User: The target is large ribosomal subunit protein uL23, from unclassified Archaea.

Target sequence: MKNYDVLINPLTTEKSVRLMETENKLTFIVAKNASKKMIKDAAETLFSLKVKKVNTHNNLGKKIAVVTLHPDFNAMDVATKLGII

Starting minibinder: SDEVEGAASMVLSVIGMDELSLEQKKELIRNVVEKYGLTQEPQRAARRALLEALREYPEALRLLEEVIREVKAEQ

Predicted structure:
């Protein structure tokens, strides 16, 4: 059976936290087969927010998604509510 | 269907986020339940299909069913 996962875990590295603070971005490790649309839909539904865009890249064999939030939403507030920072 | 697969994917993503507490996981699953109307009569078939899609993931099933019951009780 295919793995249904899209978002695997949020990243809380110093760089990721800086992106939250300065660029309104959340960073996740995501499934390798996850499309940008799948990532956007999952983030919007799970965290009750609106996504402006999704960028993905590969780092150390893992797919990384950098999710830019619509200005009406604050990445630090979302992360605080989730308890990941 | 695409909606069932999307909902299953989101529930499994939440279950896999080990840094979240049980209550935080329930809050996120609640957003899925509300998005897809899983407590509403027209969505009964979709709810059943979702539970079947998750049959091999007992933690996800248990938590999803618990959240569905909680949302229904509030209605």
């Amino acid at each position: 059976m295919k793995n249904y996962d899209v978002l695997i875990n949020p990243l809380t590295t110093e760089k990721s936290v800086r992106l939250m603070e300065t660029e309104n971005k959340l960073t996740f490790i995501v499934a390798k087969n996850a499309s940008k649309k799948m990532i956007k839909d999952a983030a919007e539904t799970l965290f009750s927010l609106k996504v402006k865009k999704v960028n993905t890249h590969n780092n150390l064999g893992k797919k990384i998604a950098v999710v830019t939030l619509h200005p009406d939403f604050n990445a630090m507030d979302v992360a605080t509510k989730l308890g990941i920072i | 269907s695409d909606e069932v697969e999307g909902a299953a994917s989101m529930v499994l993503s939440v279950i896999g986020m080990d840094e979240l507490s049980l209550e935080q996981k329930k809050e996120l699953i609640r957003n899925v339940v509300e998005k897809y109307g899983l407590t509403q009569e027209p969505q009964r078939a979709a709810r059943r299909a979702l539970l079947e899609a998750l049959r091999e993931y007992p933690e996800a099933l248990r938590l999803l069913e618990e959240v569905i019951r909680e949302v229904k009780a509030e209605q």

All structures and changes in binding here are computed predictions, not measurements. Is L12R positive, negative, or null for affinity?

Reply: Null, by prediction. Leu12, in the binder's first helix, rests against target Tyr4. Arginine instead forms a salt bridge with target Asp5, but other binder residues lose contact with Tyr4 and target Asp41, which may cancel the gain. The starting design remains the current lead.

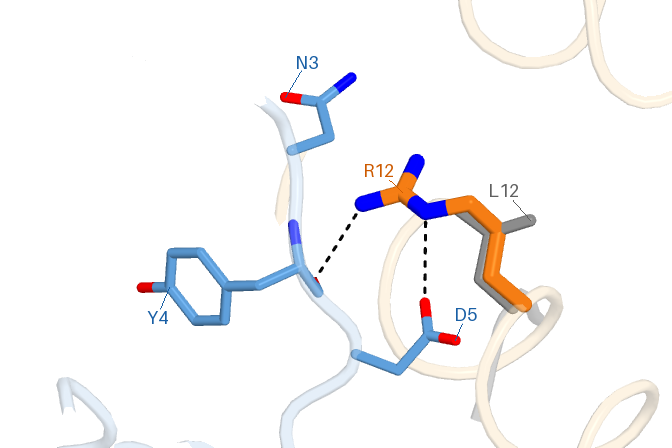
L12R beside target Tyr4 and Asp5, with the old side chain gray, the new one orange and target residues blue. Dashes in these pictures mark polar contacts in a single prediction; only those that persist from model to model count as bonds in the text.

User: Does L20A+E27K strengthen or weaken the complex?

Reply: It is predicted to weaken it greatly, leaving no reliable pose. Binder Leu20, in a loop, grazes target Leu82 and Ile84, while Glu27, in the binder's second helix, has no stable partner on the target. Such sparse contacts don't explain the loss.

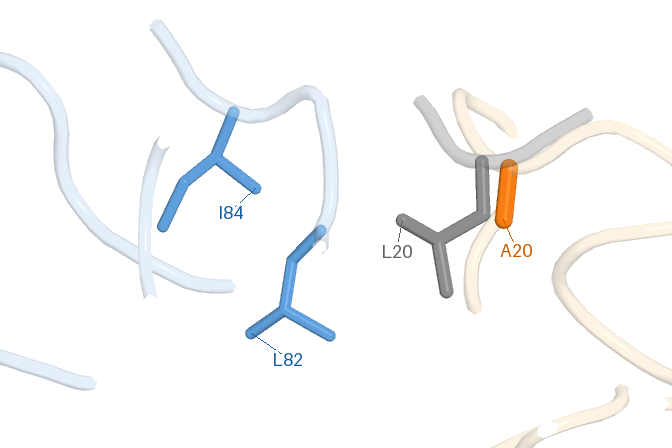
L20A near target Leu82 and Ile84.

User: Give a verdict on A8L: tighter, looser, or the same binding?

Reply: The same, as modelled. Alanine and leucine both lie against target Tyr4 from the first helix, so the extra bulk finds no new partner. The edit is dropped.

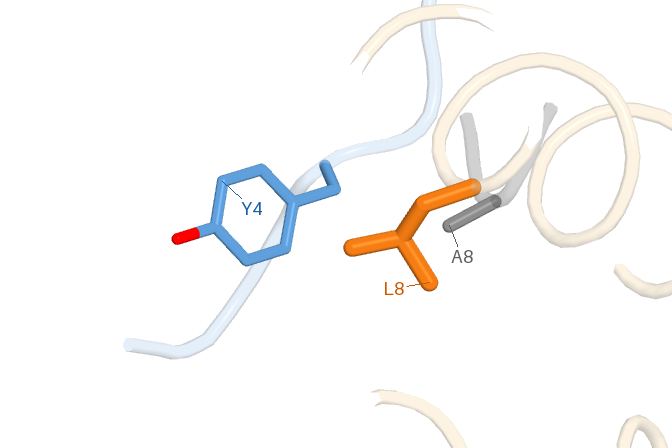
A8L beside target Tyr4.

User: Does N31L make the binder stickier?

Reply: No, it is predicted to be far less sticky, with no dependable placement. From the second helix, binder Asn31 hydrogen-bonds to target Ser48 and the backbone of target Leu46. Leucine's side chain can make neither bond, which probably explains the loss.

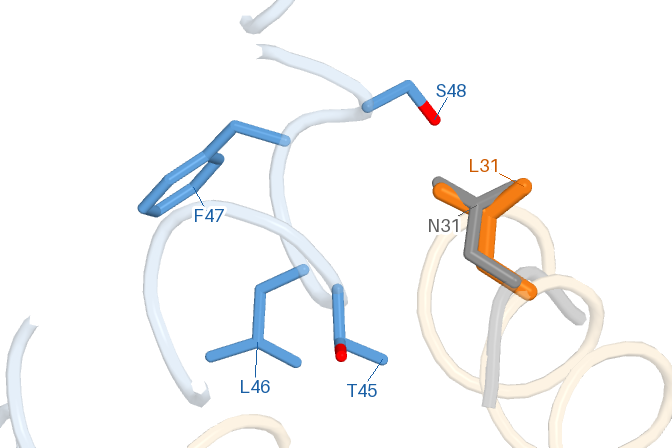
N31L with target Leu46, Phe47 and Ser48.

User: Would M10Q+N31F+V32A outcompete the current lead?

Reply: No, it is expected to lose heavily, and its pose is uncertain. Met10, in the binder's first helix, nestles against target Asp41, Ala42, Thr45 and Leu46, and binder Val32 skims the last two. The design reduces nonpolar surface at both positions and removes Asn31's hydrogen-bonding amide, so the blame can't be apportioned.

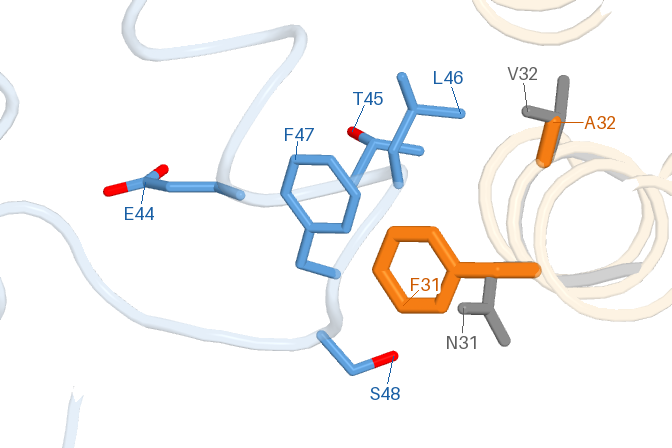
N31F and V32A, overlaid on the earlier design's pose, near target Thr45, Leu46 and Ser48.

User: Rate S9F+L20V+K35T as positive, negative, or null for affinity.

Reply: Strongly negative, by prediction, with no settled pose. Binder Ser9 touches target Tyr4 and hydrogen-bonds to its backbone, so phenylalanine may crowd that spot. Shortening binder Leu20, or binder Lys35, which leans on target Thr45, could also contribute.

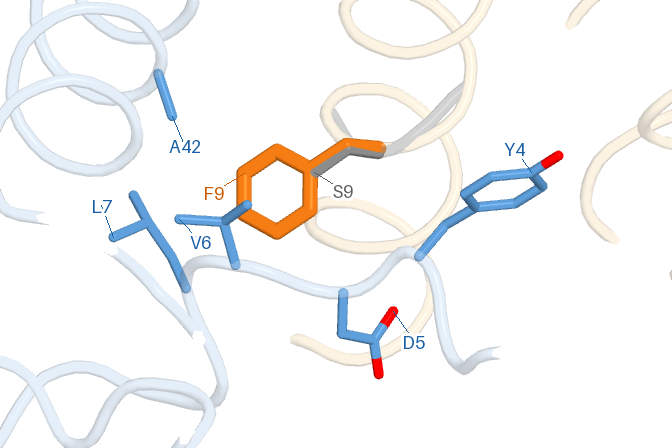
S9F, overlaid on the earlier design's pose, near target Tyr4, Val6 and Leu7.

User: Does V14F strengthen or weaken the complex?

Reply: It weakens the modelled complex severely, and no trustworthy pose remains. Val14, in the binder's first helix, meets target Leu46. That hydrophobic contact probably has too little room for an aromatic ring.

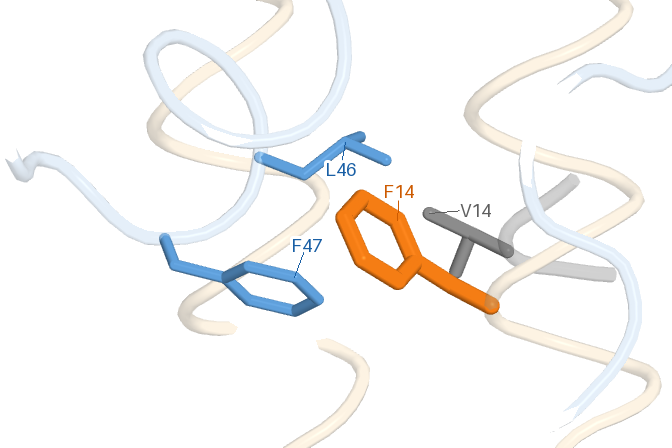
V14F beside target Leu46 and Phe47.

User: Is binding tighter, looser, or the same with L28I?

Reply: Much looser, as computed, with no clear docking position. Leu28, in the binder's second helix, sits against target Leu46, Phe47 and Leu82. Isoleucine is similarly greasy but branches nearer the backbone, suggesting that this patch is sensitive to shape.

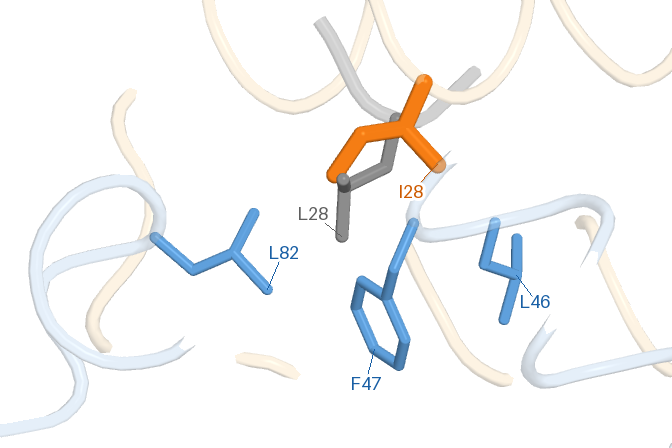
L28I among target Leu46, Phe47 and Leu82.

User: Does E19S make the binder stickier?

Reply: No, it is predicted to be about equally sticky. Glu19, in the binder's loop, lies against target Pro10, whereas serine only brushes target Ile84. Glutamate seems dispensable here, but the starting design stays the current lead.

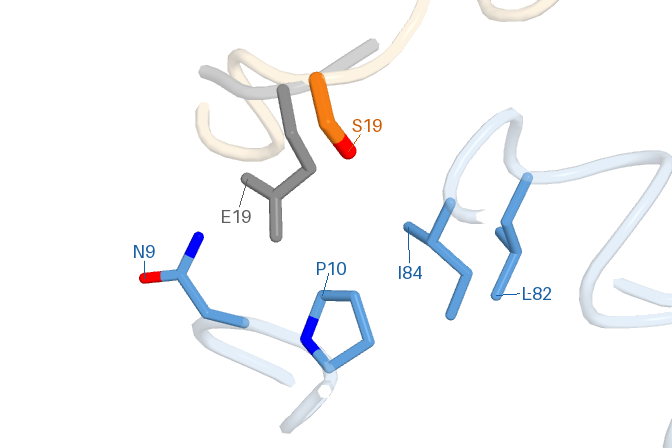
E19S near target Pro10 and Ile84.

User: Would G6A+E19Q outcompete the current lead?

Reply: Yes, it is expected to, and it becomes the current lead. Binder Gln19 keeps the contact with target Pro10, and binder position 6 has no lasting target contact before or after, so contacts don't explain the gain. Alanine may steady the first helix, or removing the charge may help.

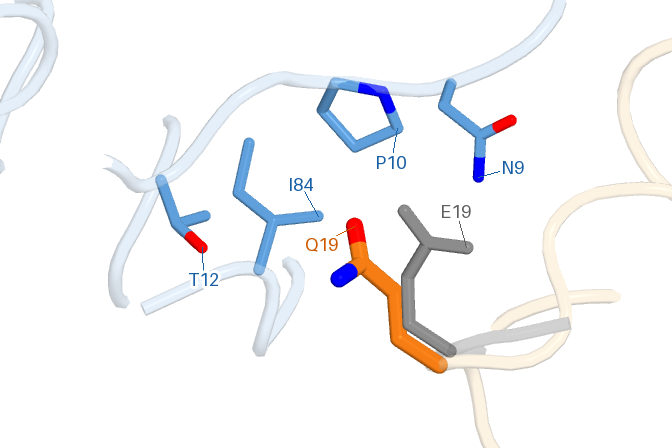
E19Q near target Asn9, Pro10 and Ile84.

User: Is E5F+M10Y positive, negative, or null for affinity?

Reply: Sharply negative in the prediction, with no reliable pose. In the first helix, binder Glu5 touches target Tyr4, and binder Met10 fits against target Ala42, Thr45 and Leu46. A rigid tyrosine may not fit where flexible methionine does, though E5F could share the blame.

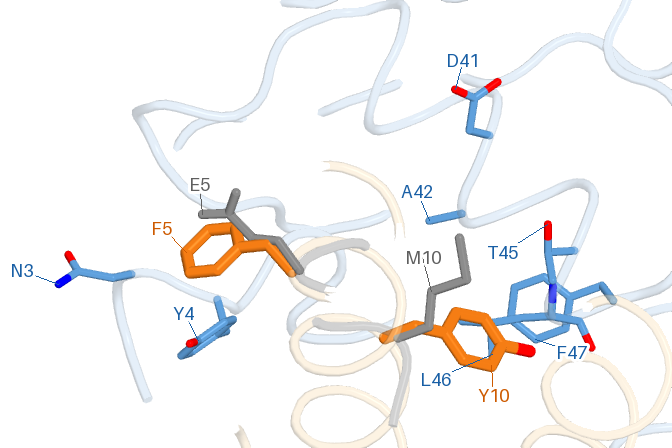
M10Y and E5F, overlaid on the earlier design's pose, near target Tyr4, Ala42, Thr45 and Leu46.

User: Does S9Q+K35I strengthen or weaken the complex?

Reply: It is predicted to weaken it greatly. Binder Gln9 touches target Tyr4 and Val6 but lacks serine's hydrogen bonds to their backbones, while binder Ile35 keeps lysine's contact with target Thr45. Glutamine may be too bulky so near the target's backbone, but neither edit appears alone.

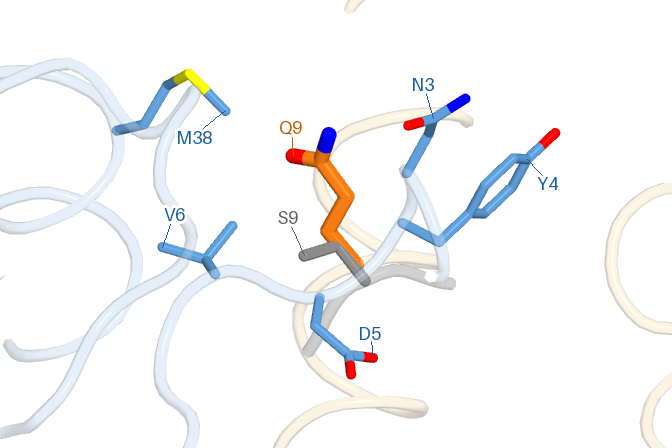
S9Q beside target Tyr4, Asp5 and Val6.

User: What is the verdict on M10L+Q24E+E27K: tighter, looser, or the same?

Reply: Looser, as modelled. Binder Leu10 keeps target Ala42 and Thr45 but misses Leu46. Binder Glu24 touches target Gly83, giving up glutamine's hydrogen bond to the backbone of target Leu82, and binder Lys27 only grazes the surface. Elsewhere, binder Ser13 loses its packing against target Leu7, while binder Asn31 gains some against Leu46. Any of the edits could be responsible.

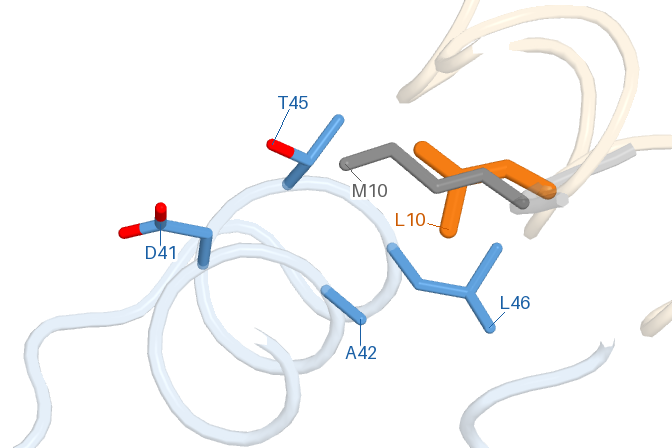
M10L with target Ala42, Thr45 and Leu46.

User: Does L28M+V32L make the binder stickier?

Reply: No, predicted stickiness is about equal, so neither edit is kept. Binder Met28 holds target Leu46 and Phe47 but loses Leu82, while binder Leu32 settles against target Thr45. Binder Asn31 now touches target Ser48 without a hydrogen bond, and binder Gln19 leaves target Pro10. Gains and losses may balance.

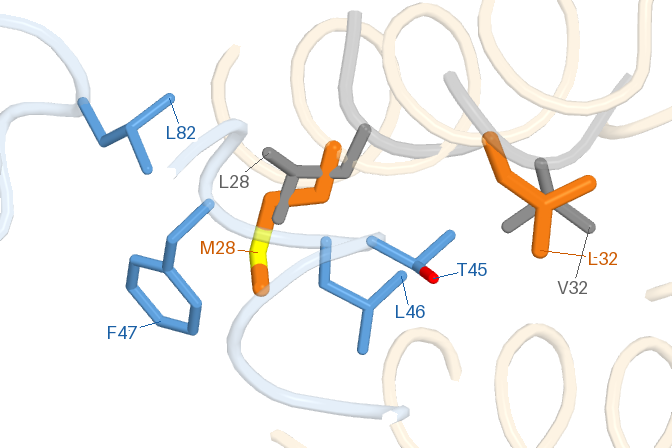
L28M and V32L near target Thr45, Leu46, Phe47 and Leu82.

User: Would M10V outcompete the current lead?

Reply: No, it is expected to lose by a wide margin, with no convincing pose. Short, branched valine probably can't span target Ala42, Thr45 and Leu46 as methionine does, and it also suits a helix less well.

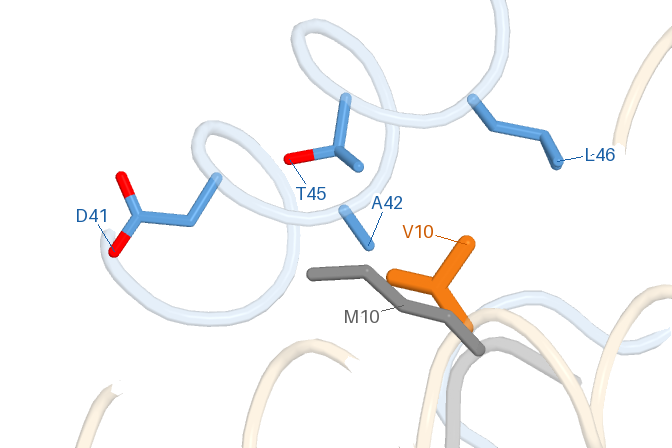
M10V with target Ala42, Thr45 and Leu46.

User: Rate E27Q as positive, negative, or null for affinity.

Reply: Null, as computed, so the current lead stands. Binder Glu27 only skims target Lys81, and glutamine makes no persistent contact. Those opposite charges apparently contribute little.

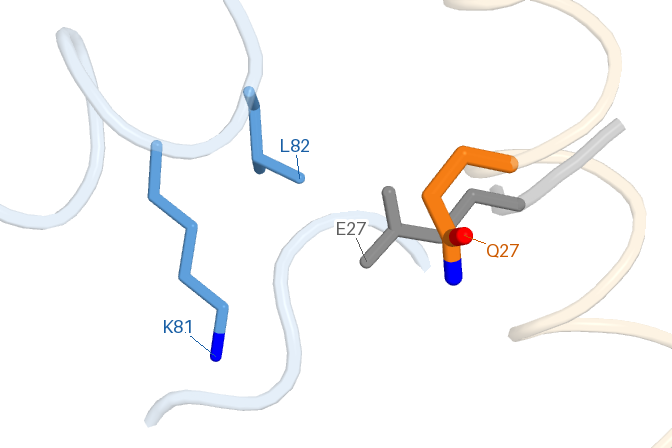
E27Q near target Lys81 and Leu82.

User: Does S9A+E27P+Q40S strengthen or weaken the complex?

Reply: It strengthens the predicted complex, and all three edits join the current lead. Binder Ala9 stays against target Tyr4 without serine's hydrogen bonds, suggesting that smallness matters more there than bonding. Binder Pro27, in the second helix, and Ser40, in a loop, have no regular target partner. The contacts don't explain the gain or single out an edit.

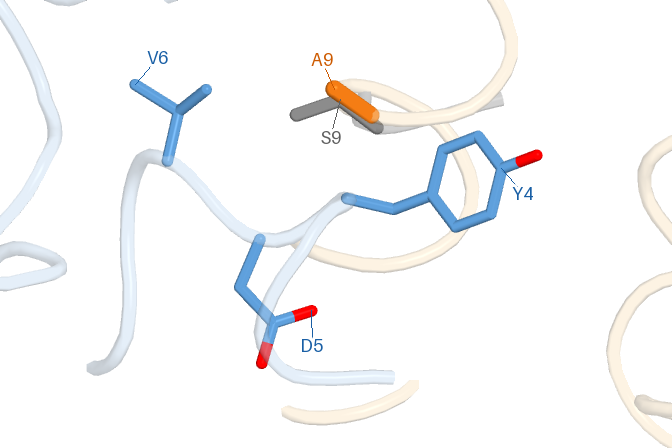
S9A beside target Tyr4, Asp5 and Val6.

User: Give a verdict on Q24T: tighter, looser, or the same?

Reply: Tighter, by prediction, and the edit is kept. In the second helix, binder Gln24 hydrogen-bonds to the backbone of target Leu82, whereas threonine nestles against that residue. Its methyl group may suit this nonpolar neighbor. Binder Leu12 also gains contact with target Asp5.

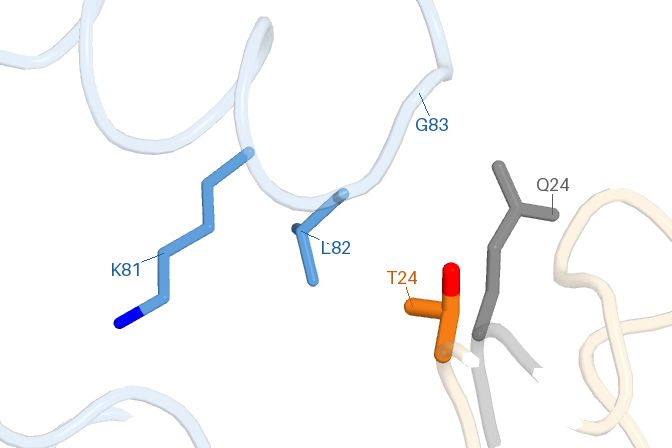
Q24T near target Lys81, Leu82 and Gly83.

User: Which design is best overall?

Reply: The one carrying G6A+S9A+E19Q+Q24T+E27P+Q40S. It is predicted to bind far better than the start, with a confidently modelled interface.

Final sequence: SDEVEAAAAMVLSVIGMDQLSLETKKPLIRNVVEKYGLTSEPQRAARRALLEALREYPEALRLLEEVIREVKAEQ

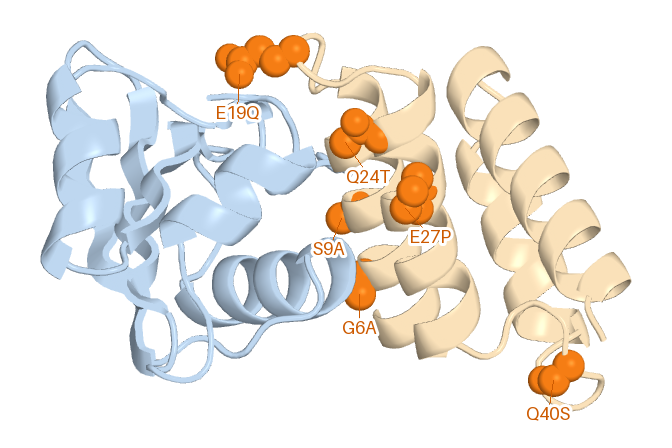
The whole final complex, with the target pale blue, the binder pale orange and side chains that differ from the start as orange spheres.

User: What does this target want from a binder?

Reply: The predictions favor well-fitted hydrophobic side chains around target Leu46: long, flexible methionine at binder position 10, compact valine at 14 and leucine at 28, where methionine is tolerated alongside V32L. They also favor binder Asn31, bonding to target Ser48 and the Leu46 backbone, and binder Thr24 against target Leu82.

A small residue at binder position 9 seems to suit target Tyr4, though that evidence comes from combined edits. Binder Ser13, never edited, bonds to the backbone of target Val6 and Leu7, and binder Gln19 to that of target Pro10.

The predictions argue against valine at binder position 10, isoleucine at 28, an aromatic ring at 14 and a nonpolar residue at 31.